Designing a minibinder against a YtoQ family protein

The target is a YtoQ family protein, or possibly one domain of it: MLNVYLAGEIHSNWREEITQLCEKEKLDIKFTFPVTDHEASDNCGVEILGAEEKNFWKDRKGANINSIRTKKSIQDCDVIIVKFGEKFKQWNAAFDAGYATALNKSMIVIHNDDHQHALKEVDGSAAAVASDQKQAFRILKYILEGSLD

The starting binder is: GDDFIDLLAEFFGAAQAAADNPDDMEEAQELKALLIKMAKNLKKNDRIERALGIIFGVFEDEFEKEDEDEEEKEIKKLFRELFEQLRKALKKN

Folding the sequences together gives this model.
Amino acid sequence: MLNVYLAGEIHSNWREEITQLCEKEKLDIKFTFPVTDHEASDNCGVEILGAEEKNFWKDRKGANINSIRTKKSIQDCDVIIVKFGEKFKQWNAAFDAGYATALNKSMIVIHNDDHQHALKEVDGSAAAVASDQKQAFRILKYILEGSLD
Amino acid sequence: GDDFIDLLAEFFGAAQAAADNPDDMEEAQELKALLIKMAKNLKKNDRIERALGIIFGVFEDEFEKEDEDEEEKEIKKLFRELFEQLRKALKKN
Repeated sequence: MLNVYLAGEIHSNWREEITQLCEKEKLDIKFTFPVTDHEASDNCGVEILGAEEKNFWKDRKGANINSIRTKKSIQDCDVIIVKFGEKFKQWNAAFDAGYATALNKSMIVIHNDDHQHALKEVDGSAAAVASDQKQAFRILKYILEGSLD
Repeated sequence: GDDFIDLLAEFFGAAQAAADNPDDMEEAQELKALLIKMAKNLKKNDRIERALGIIFGVFEDEFEKEDEDEEEKEIKKLFRELFEQLRKALKKN
């Protein structure tokens, strides 16, 4: 079983797409995700906690707890996939990529070709660079099965 | 512990909190304190140098984008200065 951590961009369904592709092919992969993977519309219930409680996960203590979970997920993974988006809030993805590199983890990077210049240091540390989640899926399939479709 | 890797994780958490609360001066001071701790605990290591190269490279590209706002310009200047302190610590260690 391959442990894969899916880091980076949170504004699309890329994690759902890669997970569904791998499940359809019955690839033996365990995925982990950031806690902040929920969409804004799914957070309508956060209003229930009130103003003080609403910001708990965004204040310093909540951010530190999320960092522990992220650190554990990266430490336990065999492969990290980091997606950099078009409207990238890049420092969260950059820190995850840097942290994984410091732990000597195998990294797959997903970004548009337009971002090649800005991300050349990331790409230089990656085992593979994919243009989208479908290519990342094919890389995972090759890693596990040794074959391309 | 005092491990640089643990300090990097704490910096990530504080940076997220600072991004979510831009008017909070306490969060900015916490970021400075963490960077000073990271500089003091930095040890020569190929993996750490590559990790910092990744982080600095992304931030340097963001810093080269135009900034019309004086506040945004000042924040970018602060981060650039703090990252330069960390680079100097890498060279000494």

Every structure here is predicted, and every verdict on binding is computed from those structures rather than measured.

1. The binder's I5, in its first helix, rests against target Y99 and A102. What does I to N at position 5 do? Predicted affinity falls, so the starting sequence remains the working design. The variant cannot be placed reliably on the target, but a polar amide probably suits this nonpolar patch less well than isoleucine.

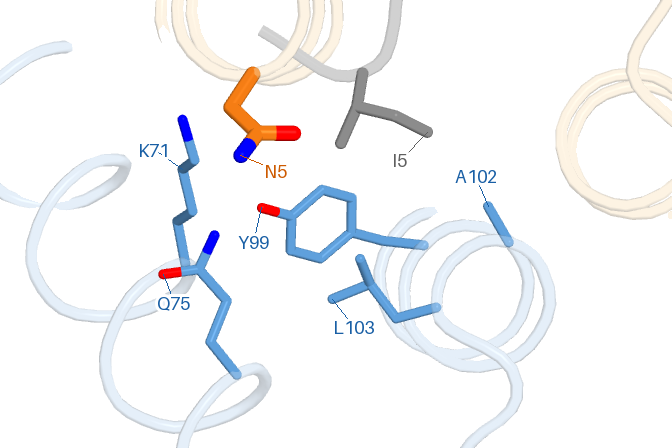
I to N at position 5, overlaid on the earlier pose near target Y99 and A102, with the old side chain gray, the new one orange and target residues blue. These views use one predicted model apiece and draw its polar contacts as dashes; the text counts only contacts that most of the models share.

2. In the binder's third helix, I54 touches target A97, G98, T101, E121, V122 and S125, while F59 meets target W91 and F95. What follows from I to V at position 54 with F to Y at position 59? The pair is predicted to bind much more weakly and is dropped. No dependable pose emerges. Shortening one hydrophobic side chain and adding a hydroxyl to another could each be costly.

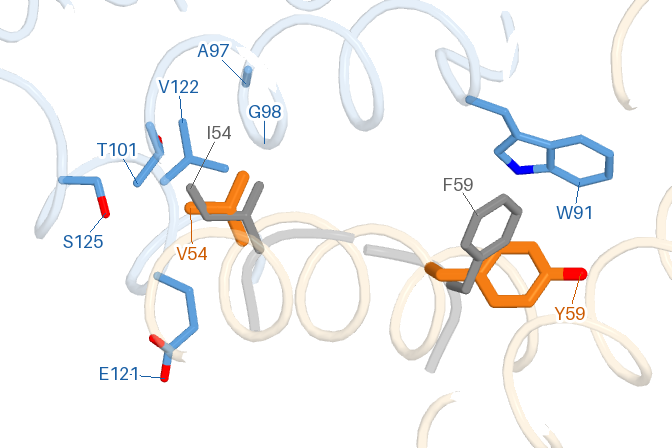
I to V at position 54 and F to Y at position 59, with target W91, A97 and V122.

3. Binder V58 touches target A94, and its neighbor F59 touches target W91 and F95. How do V to A at position 58 and F to L at position 59 fare? They are expected to reduce affinity, and neither is kept. The binding geometry is uncertain, though two smaller side chains plausibly leave space unfilled.

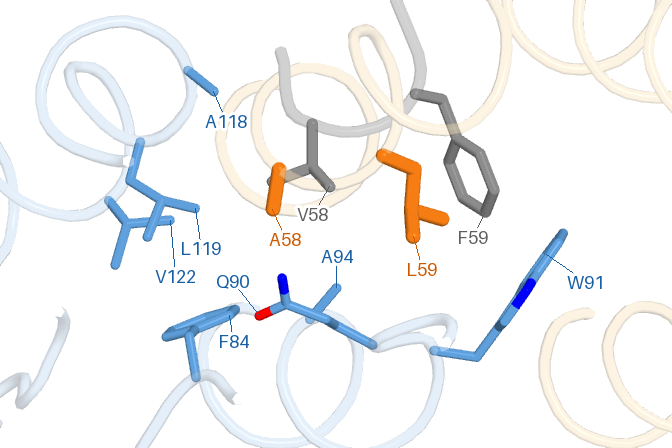
V to A at position 58 and F to L at position 59, with target W91 and A94.

4. Binder A9 contacts target K71, and binder R50 only grazes target T101 and N104. What comes of A to M at position 9 with R to K at position 50? This variant is predicted to bind better and becomes the working design. M9 reaches target S67, while K50 brushes target T101 and S125. Elsewhere, binder E10 and D24 gain salt bridges to target R60 and K54 respectively, and binder A17 meets target F56. Methionine's reach may help settle the first helix, but neither substitution is tested alone.

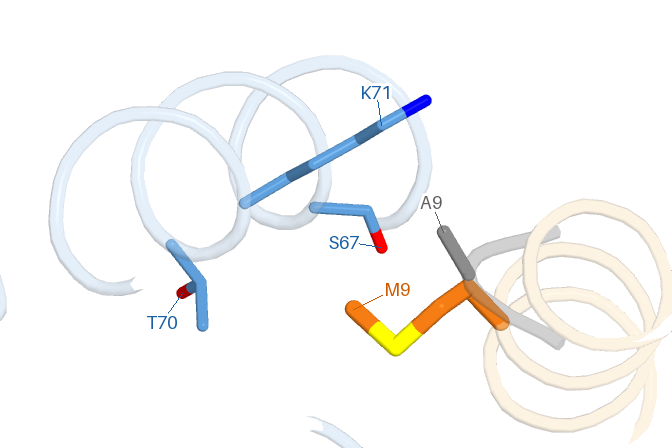
A to M at position 9, with target S67, T70 and K71.

5. Binder I48 skims target A102, I54 sits among target A97, G98, T101, E121 and V122, and I55 covers target F95 and G98. What happens with I to F at position 48, I to V at position 54 and I to Y at position 55? Predicted affinity falls sharply, and all three are discarded. Without a trustworthy pose, crowding by the new rings and a gap at position 54 are only possibilities.

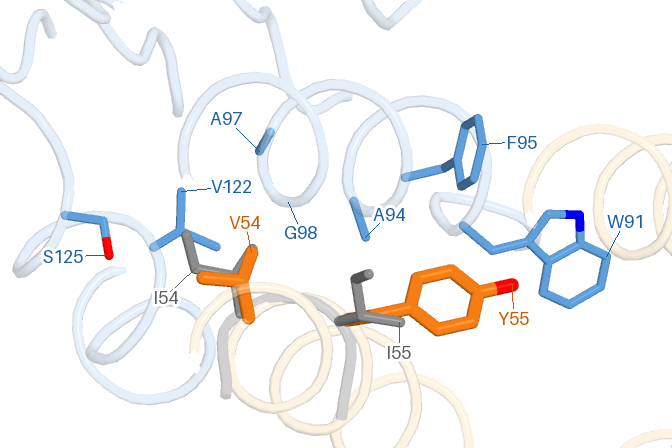
I to V at position 54 and I to Y at position 55, with target F95, G98 and V122.

6. Binder E30 touches target F56 and forms a salt bridge with target R60. Binder R47 meets target A102 and N104, and binder E62 meets target F88 and W91. What is the effect of E to R at position 30, R to M at position 47 and E to K at position 62? The result is expected to be a much weaker binder and is set aside. Its placement is unresolved, but the charge reversals could put like charges near target R60 and K89.

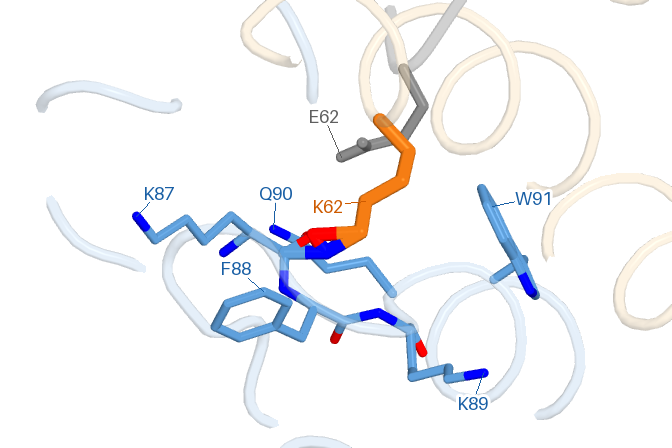
E to K at position 62, with target F88, K89 and W91.

7. Binder F59 lies against target W91 and F95. What does F to Y at position 59 do by itself? The variant is predicted to bind far worse, so phenylalanine stays. No convincing complex is modelled. The only addition is a hydroxyl, which suggests that this aromatic site lacks either room or a hydrogen-bond partner for it.

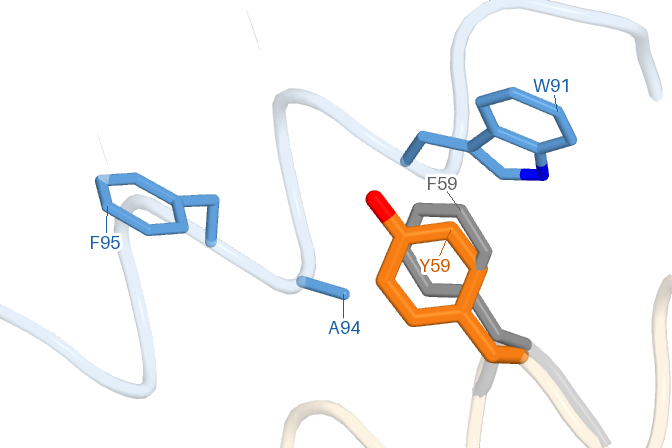
F to Y at position 59, with target W91, A94 and F95.

8. Binder I55 touches target F95 and G98, and binder V58 touches only target A94. How does the design respond to I to V at position 55 with V to Y at position 58? It is predicted to bind much more tightly, and both substitutions enter the working design. V55 keeps target F95. Y58 reaches target F84, Q90, W91, A94 and L119 and hydrogen-bonds to the Q90 backbone, while the first helix trades several contacts. Tyrosine probably fills a pocket that valine left open, although the two changes are not separated.

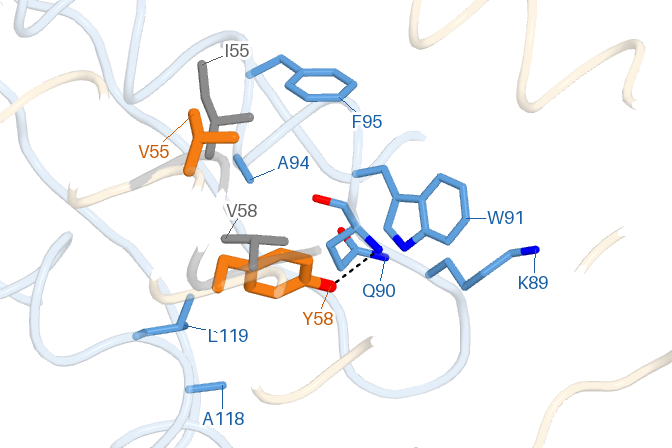
V to Y at position 58 and I to V at position 55, with target Q90, W91, F95 and L119.

9. Binder F59 still meets target W91 and F95, while K65, in a binder loop, has no consistent partner. What about F to Y at position 59 with K to Q at position 65? Predicted affinity falls steeply, and the working design is unchanged. The pose is indeterminate. Step 7 suggests the tyrosine could suffice, but the glutamine may contribute.

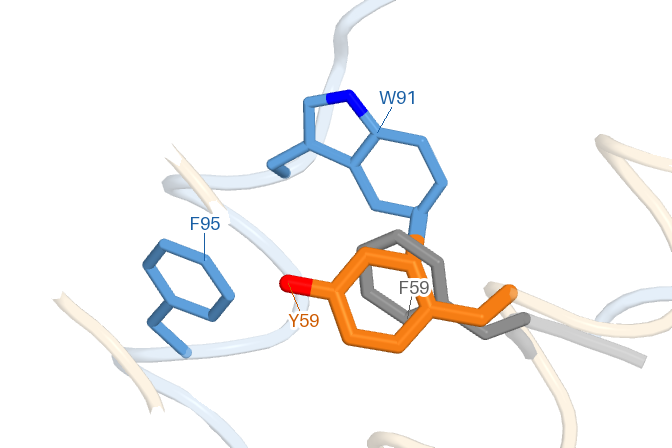
F to Y at position 59, with target W91 and F95.

10. Binder A17, in the first helix, now makes no lasting contact with the target. What does A to R at position 17 bring? It is expected to enhance affinity and is carried forward. R17 lies against target A63, so the longer side chain seems to span a gap that alanine cannot.

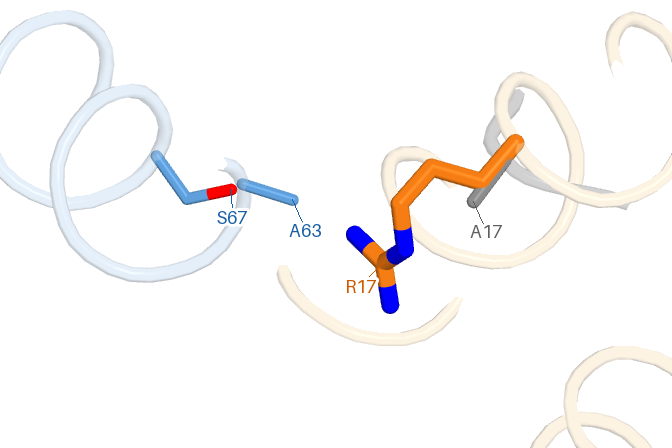
A to R at position 17, with target A63 and S67.

11. With R17 in place, binder F59 continues to touch target W91 and F95. How does F to Y at position 59 fare in this setting? The variant is predicted to bind much more weakly and is not retained. It again lacks a reliable pose, implying that changes elsewhere have not made the hydroxyl easier to accommodate.

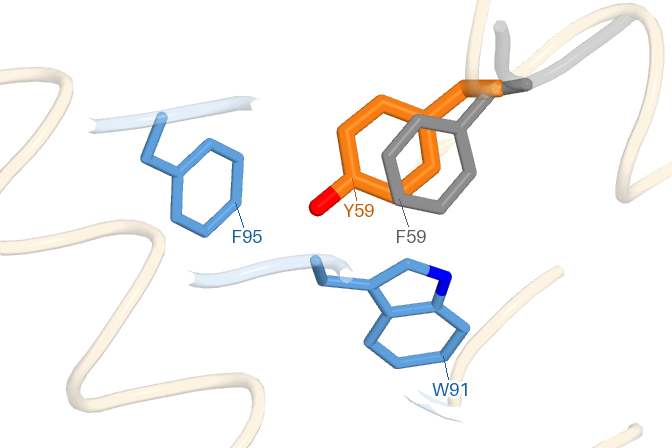
F to Y at position 59, with target W91 and F95.

12. Binder D61 touches target A118 and hydrogen-bonds to its backbone, while binder F59 meets target W91 and F95. What results from F to K at position 59 with D to I at position 61? The pair is expected to reduce affinity greatly and is dropped. The complex is poorly defined. Lysine would bring charge into a nonpolar site, and isoleucine's side chain cannot hydrogen-bond, so either may be responsible.

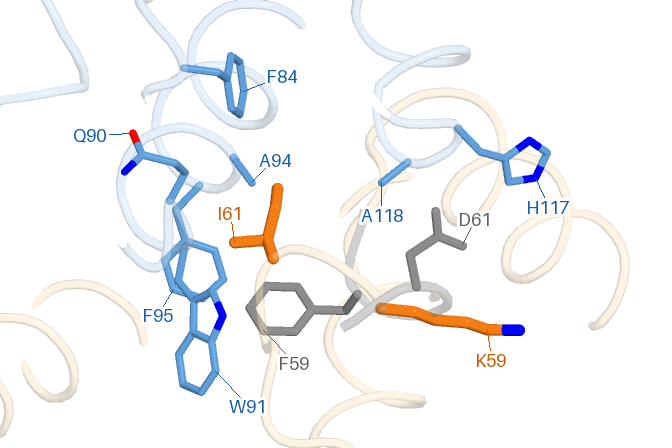
D to I at position 61 and F to K at position 59, overlaid on the earlier pose near target W91, F95 and A118.

13. Binder F12 covers target F95, G98 and Y99, and binder F59 contacts target W91 and F95. What do F to L at position 12 and F to W at position 59 do together? The design is predicted to bind far worse, and both phenylalanines stay. No firm pose is available, but leucine may cover too little surface, or tryptophan may be too bulky.

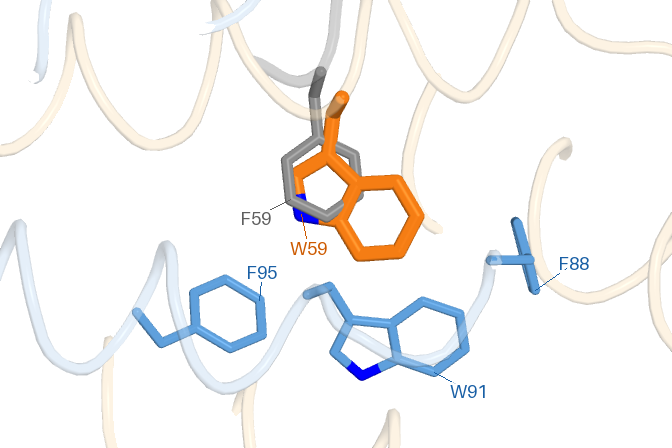
F to W at position 59, with target F88, W91 and F95.

14. The binder's loop residue K65 has no regular contact with the target. What does K to Q at position 65 do alone? Predicted affinity falls substantially, so lysine remains. Q65 finds no regular partner either, and the contacts do not explain the loss.

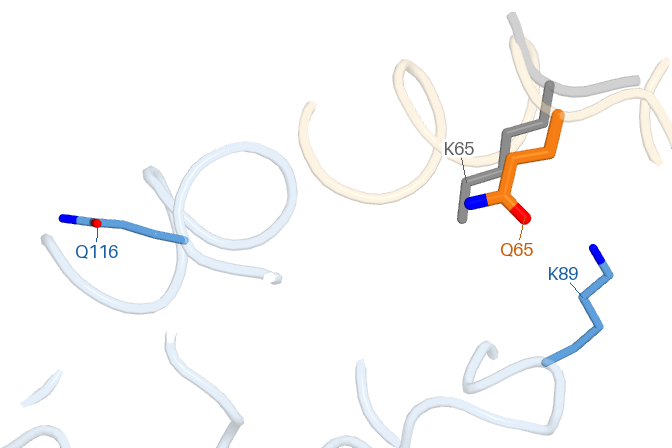
K to Q at position 65, with target K89 and Q116.

15. Binder G57, in the third helix, makes only glancing contact with target A118. What follows from G to S at position 57? The variant is expected to be a far weaker binder and is discarded. S57 touches target E121, but binder D61 loses its hydrogen bond to the target A118 backbone. Even a small side chain may hinder the helix's close approach here.

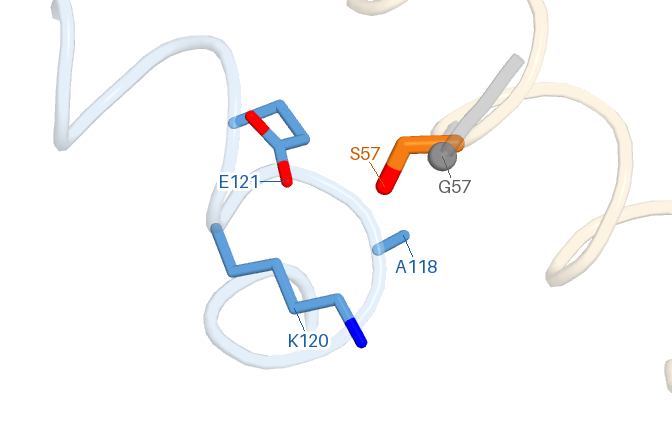
G to S at position 57, with target A118, K120 and E121.

16. Binder I5 now touches target L103, while binder G13 and K65 have no persistent partners. What happens with I to L at position 5, G to L at position 13 and K to Q at position 65? Predicted affinity rises, and all three join the working design. L5 meets target A102, L13 meets target K71 and Y99, and Q65 meets target F88. Binder E10 gains a salt bridge to target K71, binder Q16 hydrogen-bonds to target D96, and binder M9 trades target K71 for L103. Binder D61 loses its backbone hydrogen bond here too, so that loss alone is unlikely to explain step 15. Leucine at position 13 plausibly fills space and steadies the helix, but no substitution can claim the gain individually.

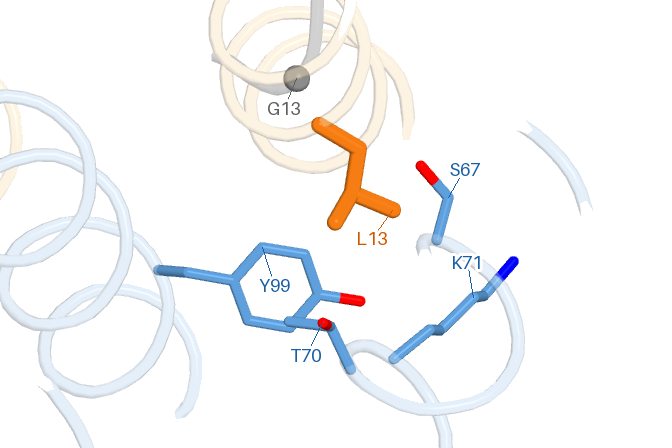
G to L at position 13, with target S67, K71 and Y99.

17. Binder E27, in the second helix, lightly contacts target R60 and N64, and binder A51 nestles against target G98, T101 and A102. How do E to I at position 27 and A to V at position 51 fare? The pair is predicted to bind much worse and is not kept. I27 meets target F56, V51 loses target T101, and the binder shifts, breaking the salt bridge from its E10 to target K71. Valine may be too large for this close fit, though isoleucine could also drive the shift.

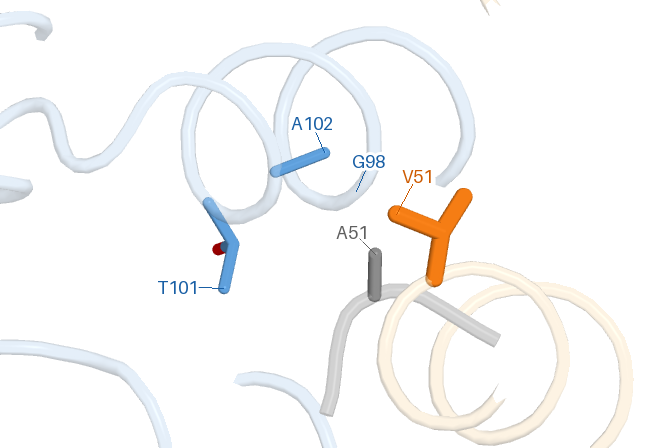
A to V at position 51, with target G98, T101 and A102.

The best design overall comes from step 16. It retains the substitutions of steps 4, 8, 10 and 16, has a confidently modelled interface, and is predicted to bind far more tightly than the start.

Its sequence is: GDDFLDLLMEFFLAAQRAADNPDDMEEAQELKALLIKMAKNLKKNDRIEKALGIVFGYFEDEFEQEDEDEEEKEIKKLFRELFEQLRKALKKN

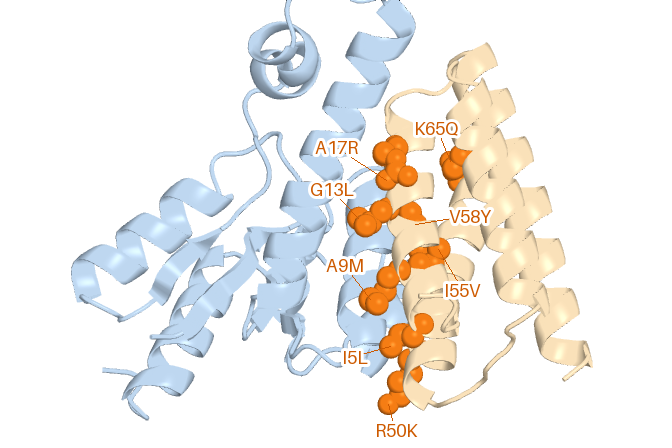
The final complex, with the target pale blue, the binder pale orange and side chains that differ from the start as orange spheres.

The predictions favor hydrophobic cover for the target's helical face from W91 to L103. Binder F59 meets target W91 and F95, while binder Y58 adds a ring and a backbone hydrogen bond at target Q90. Nonpolar binder residues L5, M9, F12, L13, I54 and V55 extend that cover, with small side chains at positions 51 and 57. Around it, the models favor complementary polar groups: binder E10 pairs with target K71, binder D24 and E26 with target R60, and binder R17 hydrogen-bonds to target N64 and S67.

The clearest changes to avoid are tyrosine at binder position 59 and serine at 57. Asparagine at 5 also lowers predicted affinity, and glutamine at 65 is favored only alongside the leucines at 5 and 13. Other replacements at 59, valine at 51 or 54, and charge reversals at 30 and 62 warrant caution, though they are tested only in combination.